Student: The target is prefoldin subunit beta from Aquificota: MNNQPTLSESLVLQLQLVRAELEQLERVKEFLKKLEPGRKIYINLGEVMAESNYLEAMQYLEEKEKELRALLLELESKVSASQFKV

The starting binder is a nanobody, numbered sequentially: QVQLQESGGGLVQAGGSLRLTCALSERPSSSSALGWFRQPPGKEREFVASLLIRGGTTHYTDSVKGRFTISRDNAENTLYLQMNSLKTEDTAVYYCAALRLSLGGGLYVDDYWGQGTQVTVSS

Here is the predicted structure of the unmutated complex.
Amino acid sequence: MNNQPTLSESLVLQLQLVRAELEQLERVKEFLKKLEPGRKIYINLGEVMAESNYLEAMQYLEEKEKELRALLLELESKVSASQFKV
Amino acid sequence: QVQLQESGGGLVQAGGSLRLTCALSERPSSSSALGWFRQPPGKEREFVASLLIRGGTTHYTDSVKGRFTISRDNAENTLYLQMNSLKTEDTAVYYCAALRLSLGGGLYVDDYWGQGTQVTVSS
Repeated sequence: MNNQPTLSESLVLQLQLVRAELEQLERVKEFLKKLEPGRKIYINLGEVMAESNYLEAMQYLEEKEKELRALLLELESKVSASQFKV
Repeated sequence: QVQLQESGGGLVQAGGSLRLTCALSERPSSSSALGWFRQPPGKEREFVASLLIRGGTTHYTDSVKGRFTISRDNAENTLYLQMNSLKTEDTAVYYCAALRLSLGGGLYVDDYWGQGTQVTVSS
């Protein structure tokens, strides 16, 4: 039998990580709003860095925030359901 | 992928201490969380402690606060769990875990787990 943990077994850690990433994303958005016009912006996509601009970067961050908030809601629901088993 | 190996478990008397070690095969990214979980006999696996790579924030389950400390060594790619003032209720198989959040072509979480190390606390 494969004893790899399921998604539910790591829910607490996932919740902590997603919350922290949302907080970081909010800090980055506030930084970008105060950045002087014309400053170069690069987006780290993991395997590449892509040159961007304020509007593109903000749109990218807002899309990722939407995904993270959707995941956060899903994880919060699963954690609440798991706690009722005790 | 990332491989994790726990060590440092064993038999210890109540009130004693142990330090668990988890070796990671590669350096975790800033969008990663490291953690310790445990499975007591006949019970489901439960969260013990975590450390978020970005900012170094730690979290602990209530029953271990003040007794256990999670930490890591960047140079050695190693996660630690220092367990002090051990109680018989701490008896469990302890697992280390690493989670990485990916934001590429869709949001997903990769998780990696060790095989566990037994900690037995005798009275």

Tutor: Every structure and effect on binding here is a model's prediction, not a measurement.

Student: The first mutant is p.Ala33Gly/p.Leu101Trp. Binder Ala33 touches target Leu13 and Leu17, while binder Leu101 touches Leu17 and Glu21. Briefly, what happens to binding?

Tutor: Predicted binding falls sharply, with no reliable placement on the target. Tryptophan may crowd the helix, or glycine may loosen CDR1. The starting design remains the current lead.

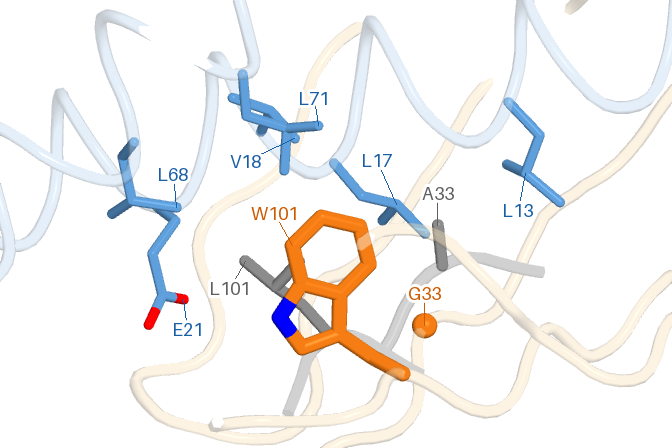
p.Ala33Gly/p.Leu101Trp near target Leu13, Leu17 and Glu21, with old side chains gray, new ones orange and target residues blue. Throughout, dashed lines are the polar contacts of just the one model drawn; the text counts only contacts that most of the models share.

Student: Ser31 hydrogen-bonds to target Glu21, and Leu34 grazes target Leu13. Would p.Ser31Lys/p.Leu34Ile improve on the current lead?

Tutor: No, it's a predicted lateral change, so neither stays. Lys31 rests against Glu21 without a salt bridge, and Ile34 remains peripheral. That hydrogen bond seems dispensable.

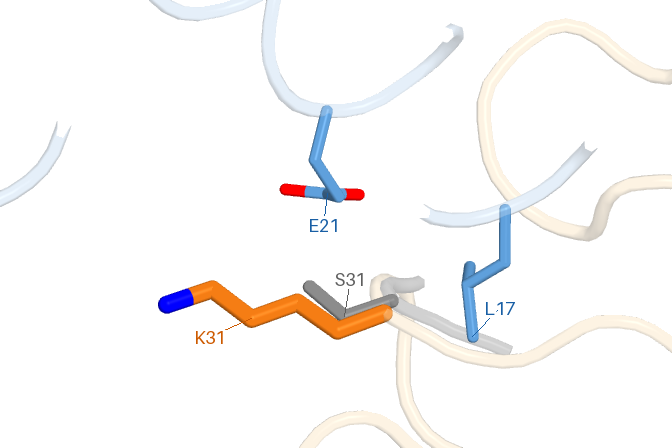
p.Ser31Lys beside target Leu17 and Glu21.

Student: Val109 in CDR3 lies against target Gln14. Is p.Val109Asn a good or bad idea?

Tutor: Bad; computed binding drops steeply, and no dependable pose emerges. This position probably needs a nonpolar side chain, since burying an amide is costly without hydrogen-bond partners.

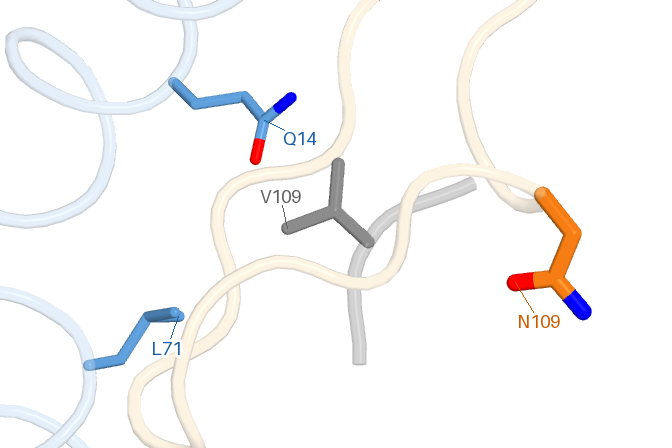
p.Val109Asn overlaid on the earlier pose, near target Gln14 and Leu71.

Student: Thr57 has no consistent target contact, while Leu107 meets target Glu67, Leu68 and Leu71. True or false: p.Thr57Asn/p.Leu107Val weakens binding.

Tutor: True, as modelled, so both are dropped. Asn57 stays uninvolved, and the shorter Val107 keeps Glu67 and Leu68 but misses Leu71, possibly costing hydrophobic burial. Binder Ser31 also loses its hydrogen bond, while Arg45 gains one to the target's Gln4 backbone.

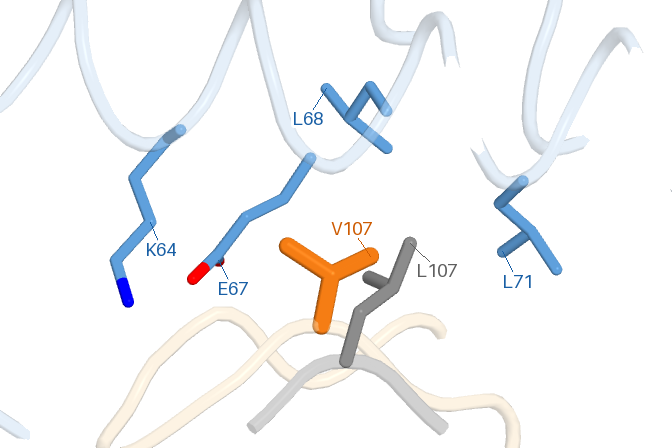
p.Leu107Val beside target Glu67, Leu68 and Leu71.

Student: Gly35 skims target Leu13, and Leu99 presses on target Leu13 and Gln14. Up, down or flat for p.Gly35Lys/p.Leu99Phe?

Tutor: Far down in the prediction, with no trustworthy pose. Both add bulk by the target helix and lysine may bury a charge, so either could be responsible.

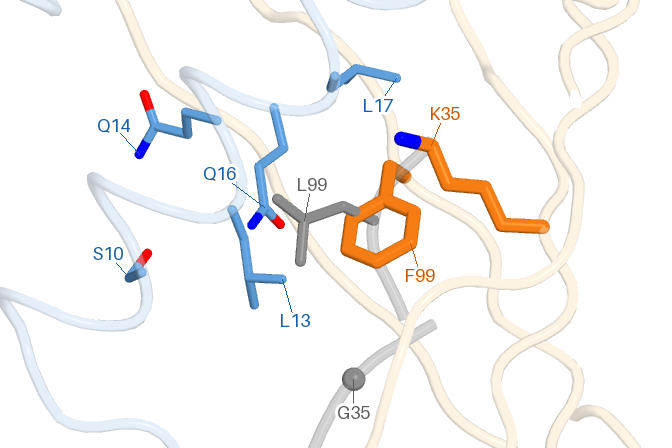
p.Gly35Lys/p.Leu99Phe near target Leu13, Gln14 and Leu17.

Student: Gly104 only brushes target Lys64. Explain what p.Gly104Leu does.

Tutor: It enhances predicted binding, giving a new current lead. Leu104 reaches target loop residues Leu45 and Gly46, plausibly adding nonpolar contact that helps this version of CDR3.

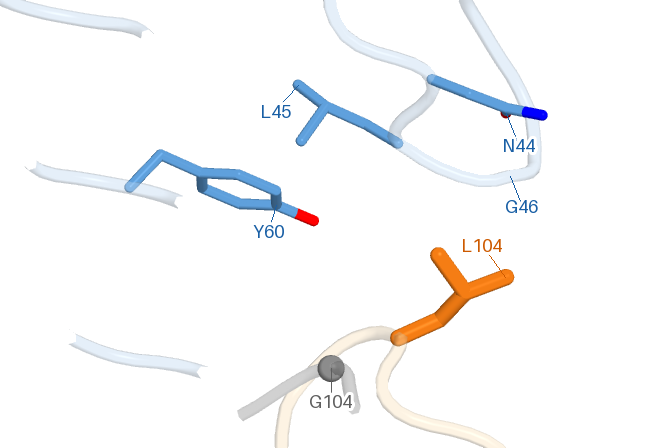
p.Gly104Leu beside target Leu45 and Gly46.

Student: Leu107 touches target Glu67, Leu68 and Leu71, and Val109 touches target Gln14. Briefly, p.Leu107Val/p.Val109Leu and binding?

Tutor: The pair improves modelled binding and joins the current lead. Val107 keeps only Glu67, but Leu109 spans Gln14 and Leu71. Position 109 seems to take over covering Leu71, which could explain why Val107 fares better here than before.

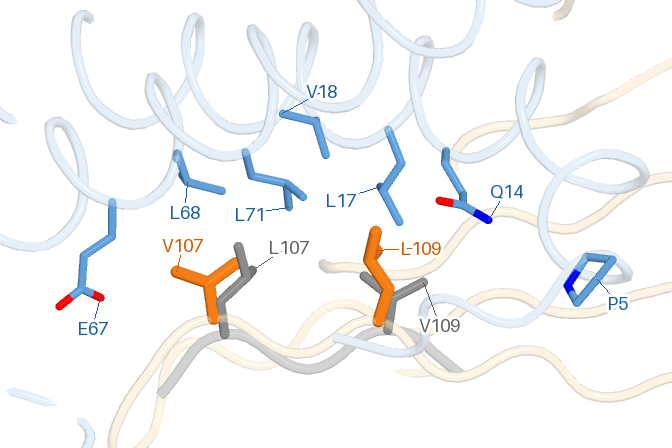
p.Leu107Val/p.Val109Leu near target Gln14, Glu67 and Leu71.

Student: Leu99 now contacts target Leu13, Gln14 and Leu17, while Gly106 grazes target Lys64 and Glu67. Would switching to p.Leu99Val/p.Gly106Ser help?

Tutor: Yes, a predicted improvement, and this becomes the current lead. Val99 keeps those contacts, and Ser106 just skims Glu67. The backbones of binder Gly105 and Val107 gain hydrogen bonds to target Lys64 and Glu67 respectively, and Leu109 reaches target Val18. Binder Ala33 lets go of Leu17, and Leu103 stops packing against Lys64. CDR3 may sit better, through either substitution or both.

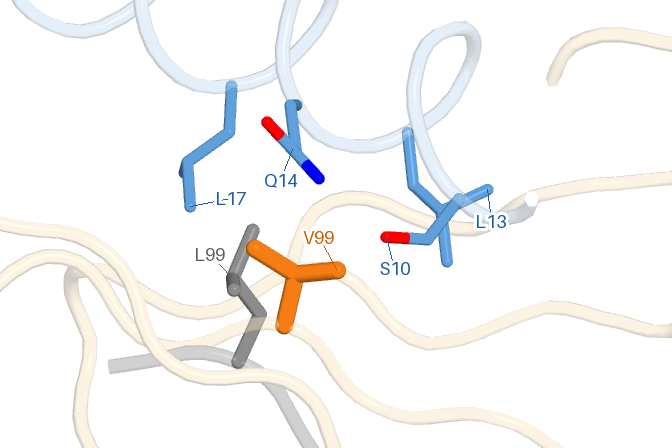
p.Leu99Val against target Leu13, Gln14 and Leu17.

Student: Leu104 now rests on target Asn44 and Gly46. Is reverting it with p.Leu104Gly a good or bad idea?

Tutor: Neither; expected binding holds steady, and leucine stays. Gly104 only grazes target Leu45, Gly46, Tyr60 and Lys64, and Val107 loses its backbone hydrogen bond. Perhaps the remodelled loop no longer depends on this leucine.

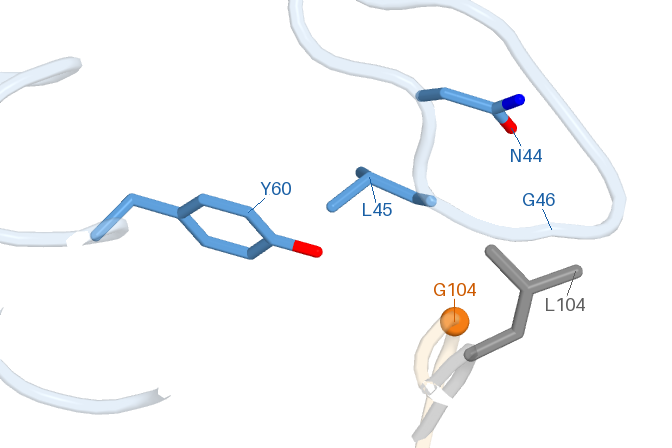
p.Leu104Gly near target Asn44, Leu45 and Gly46.

Student: Arg100 brushes target Leu17. Asp111 contacts target Leu7 and Ser10, hydrogen-bonding to the serine. True or false: p.Arg100Glu/p.Asp111Glu weakens binding.

Tutor: False; computed binding barely shifts, and neither is kept. Glu111 retains the hydrogen bond but loses the packing, while binder Ala33 regains Leu17. Glu100 remains marginal, which probably makes the charge reversal tolerable.

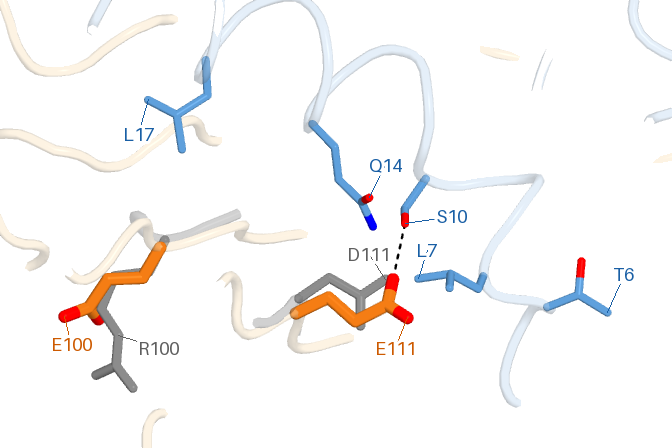
p.Arg100Glu/p.Asp111Glu near target Leu7, Ser10 and Leu17.

Student: Tyr108 has no lasting target contact, and Asp111 sits on target Leu7 and Ser10. Up, down or flat for p.Tyr108Lys/p.Asp111Glu?

Tutor: Flat, by prediction, so the current lead stands. Lys108 stays off the interface, presumably why it is tolerated, and Glu111 bonds to Ser10. Binder Ala33 gains target Leu13, while Leu109 loses target Leu75.

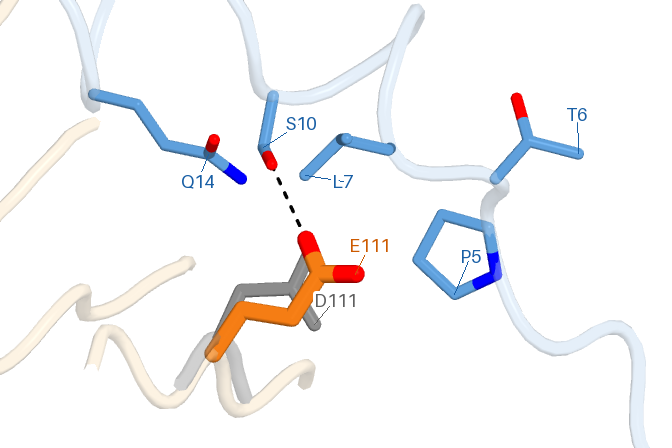
p.Asp111Glu near target Leu7, Ser10 and Gln14.

Student: Leu104 meets target Asn44 and Gly46, and Gly105's backbone bonds to target Lys64. Explain what p.Leu104Gly/p.Gly105Leu does.

Tutor: It leaves modelled binding about unchanged and isn't adopted. Gly104's backbone hydrogen-bonds to target Tyr60 and Lys64, and Leu105 touches target Leu45 while keeping the Lys64 bond. Val107 loses its bond to Glu67, so gains and losses may cancel.

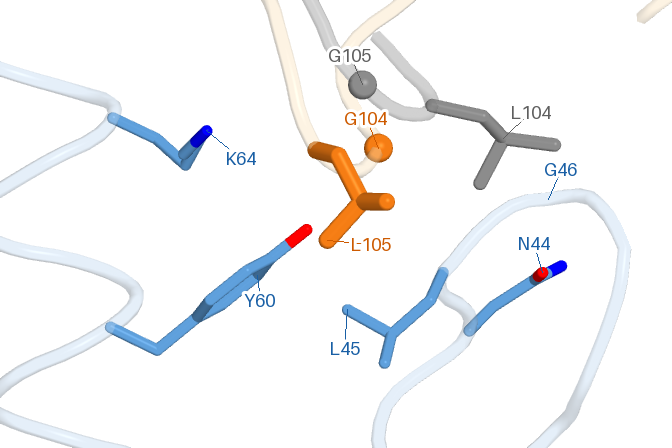
p.Leu104Gly/p.Gly105Leu near target Leu45, Tyr60 and Lys64.

Student: Thr57 is still uninvolved, and Leu104 still touches target Asn44 and Gly46. Briefly, p.Thr57Asn/p.Leu104Gly?

Tutor: No real effect is predicted, and neither carries forward. Asn57 finds no steady partner, and Gly104 merely skims target Leu45 and Lys64. This hints that the earlier setback with Asn57 owed more to Val107.

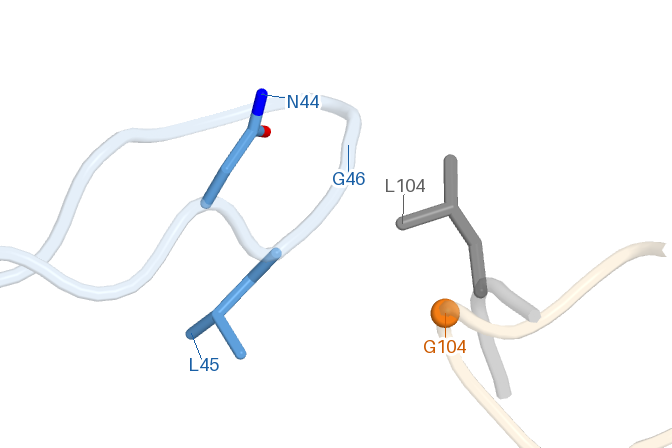
p.Leu104Gly beside target Asn44, Leu45 and Gly46.

Student: Val107 lies against target Glu67 and Leu68, with a backbone bond to Glu67, and Asp111 meets target Leu7 and Ser10. Would p.Val107Ala/p.Asp111Glu beat the current lead?

Tutor: No, it's a sideways move in the prediction. Both positions lose packing but keep their hydrogen bonds, and binder Phe37 regains target Ser10. With Leu109 present, side-chain size at 107 apparently matters little.

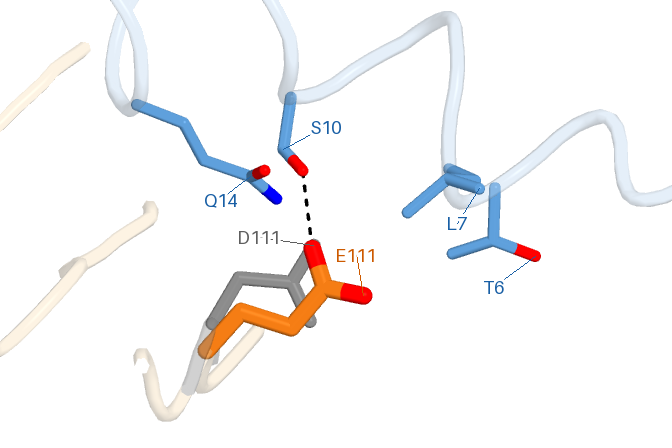
p.Asp111Glu near target Thr6, Leu7 and Ser10.

Student: Given Asp111's contacts with target Leu7 and Ser10, is p.Asp111Glu alone a good or bad idea?

Tutor: Neither; predicted affinity holds, and aspartate stays. Glu111 trades packing for hydrogen bonds to both target Ser8 and Ser10. Binder Ala33 picks up Leu13 and Leu17, and Phe37 picks up Ser10. Either acid seems to suit these hydroxyls.

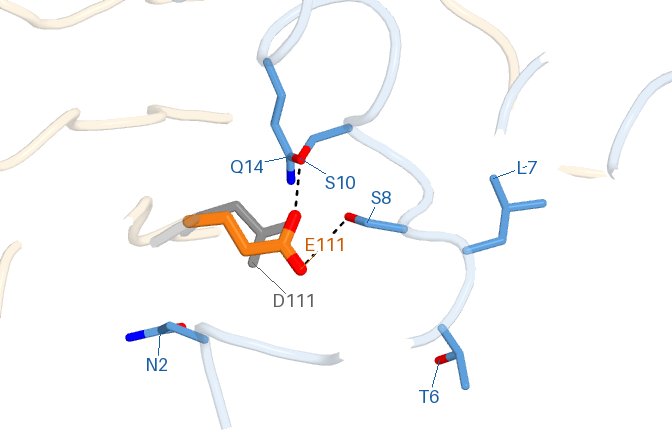
p.Asp111Glu beside target Ser8 and Ser10.

Student: Gly35 grazes target Leu13, and Leu104 contacts target Asn44 and Gly46. True or false: p.Gly35Trp/p.Leu104Thr weakens binding.

Tutor: True, predicted binding is much weaker. Trp35 presses on target Ser10 and Leu13, while Thr104 only brushes the target loop and Lys64. Binder Phe47, Ser50 and Leu109 lose target Val12, Gln16 and Val18 respectively. Since position 104 tolerates glycine, the likelier cause is tryptophan wedging the partners apart, though it isn't tested alone.

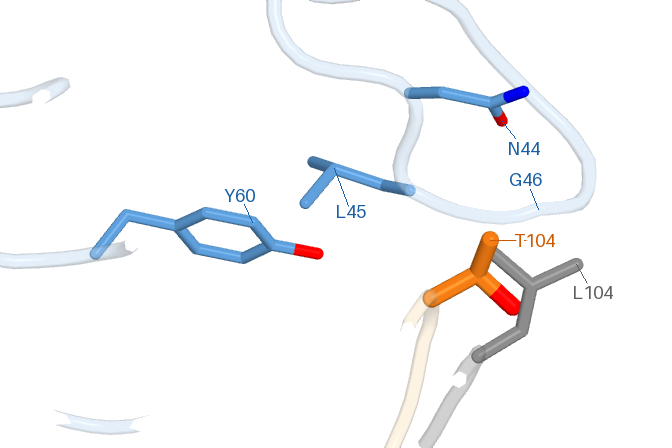
p.Leu104Thr near target Asn44, Leu45 and Gly46.

Student: Which design comes out best?

Tutor: The current lead, p.Leu99Val/p.Gly104Leu/p.Gly106Ser/p.Leu107Val/p.Val109Leu, has a confidently modelled interface and is predicted to bind far better than the start: QVQLQESGGGLVQAGGSLRLTCALSERPSSSSALGWFRQPPGKEREFVASLLIRGGTTHYTDSVKGRFTISRDNAENTLYLQMNSLKTEDTAVYYCAAVRLSLLGSVYLDDYWGQGTQVTVSS

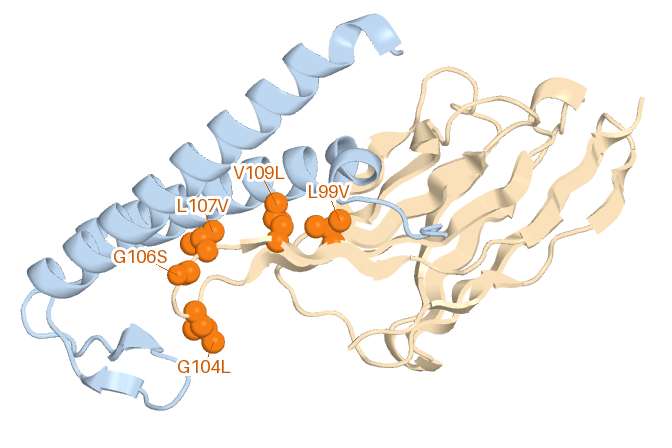
The final complex, with the target pale blue, the binder pale orange and side chains differing from the start as orange spheres.

Student: What does this target want from a binder?

Tutor: The predictions favor aliphatic CDR3 side chains against its helices: Val99 on target Leu13, Gln14 and Leu17; Leu101 on Leu17, Glu21 and Leu68; and Leu109 on Gln14, Val18, Leu71 and Leu75. The binder's backbone at 103, 105 and 107 hydrogen-bonds to target Lys64 and Glu67, and an acid at 111 suits target Ser10.

Other modelled contacts are never varied. Binder Phe37, Phe47 and Trp113 lay aromatic rings on target Leu13, Val12 and Pro5 respectively. Ser50, Leu52 and His59 surround target Gln16, while Arg45 and Arg54 form salt bridges with target Glu9 and Glu21.

Binder positions 31, 57, 100 and 108 look permissive, as do 104 and 107 in the final loop. The predictions argue against asparagine at 109 and against shortening 107 with nothing else covering target Leu71. On the evidence of paired substitutions, they also favor keeping glycine at 35 and avoiding large aromatics at 99 and 101.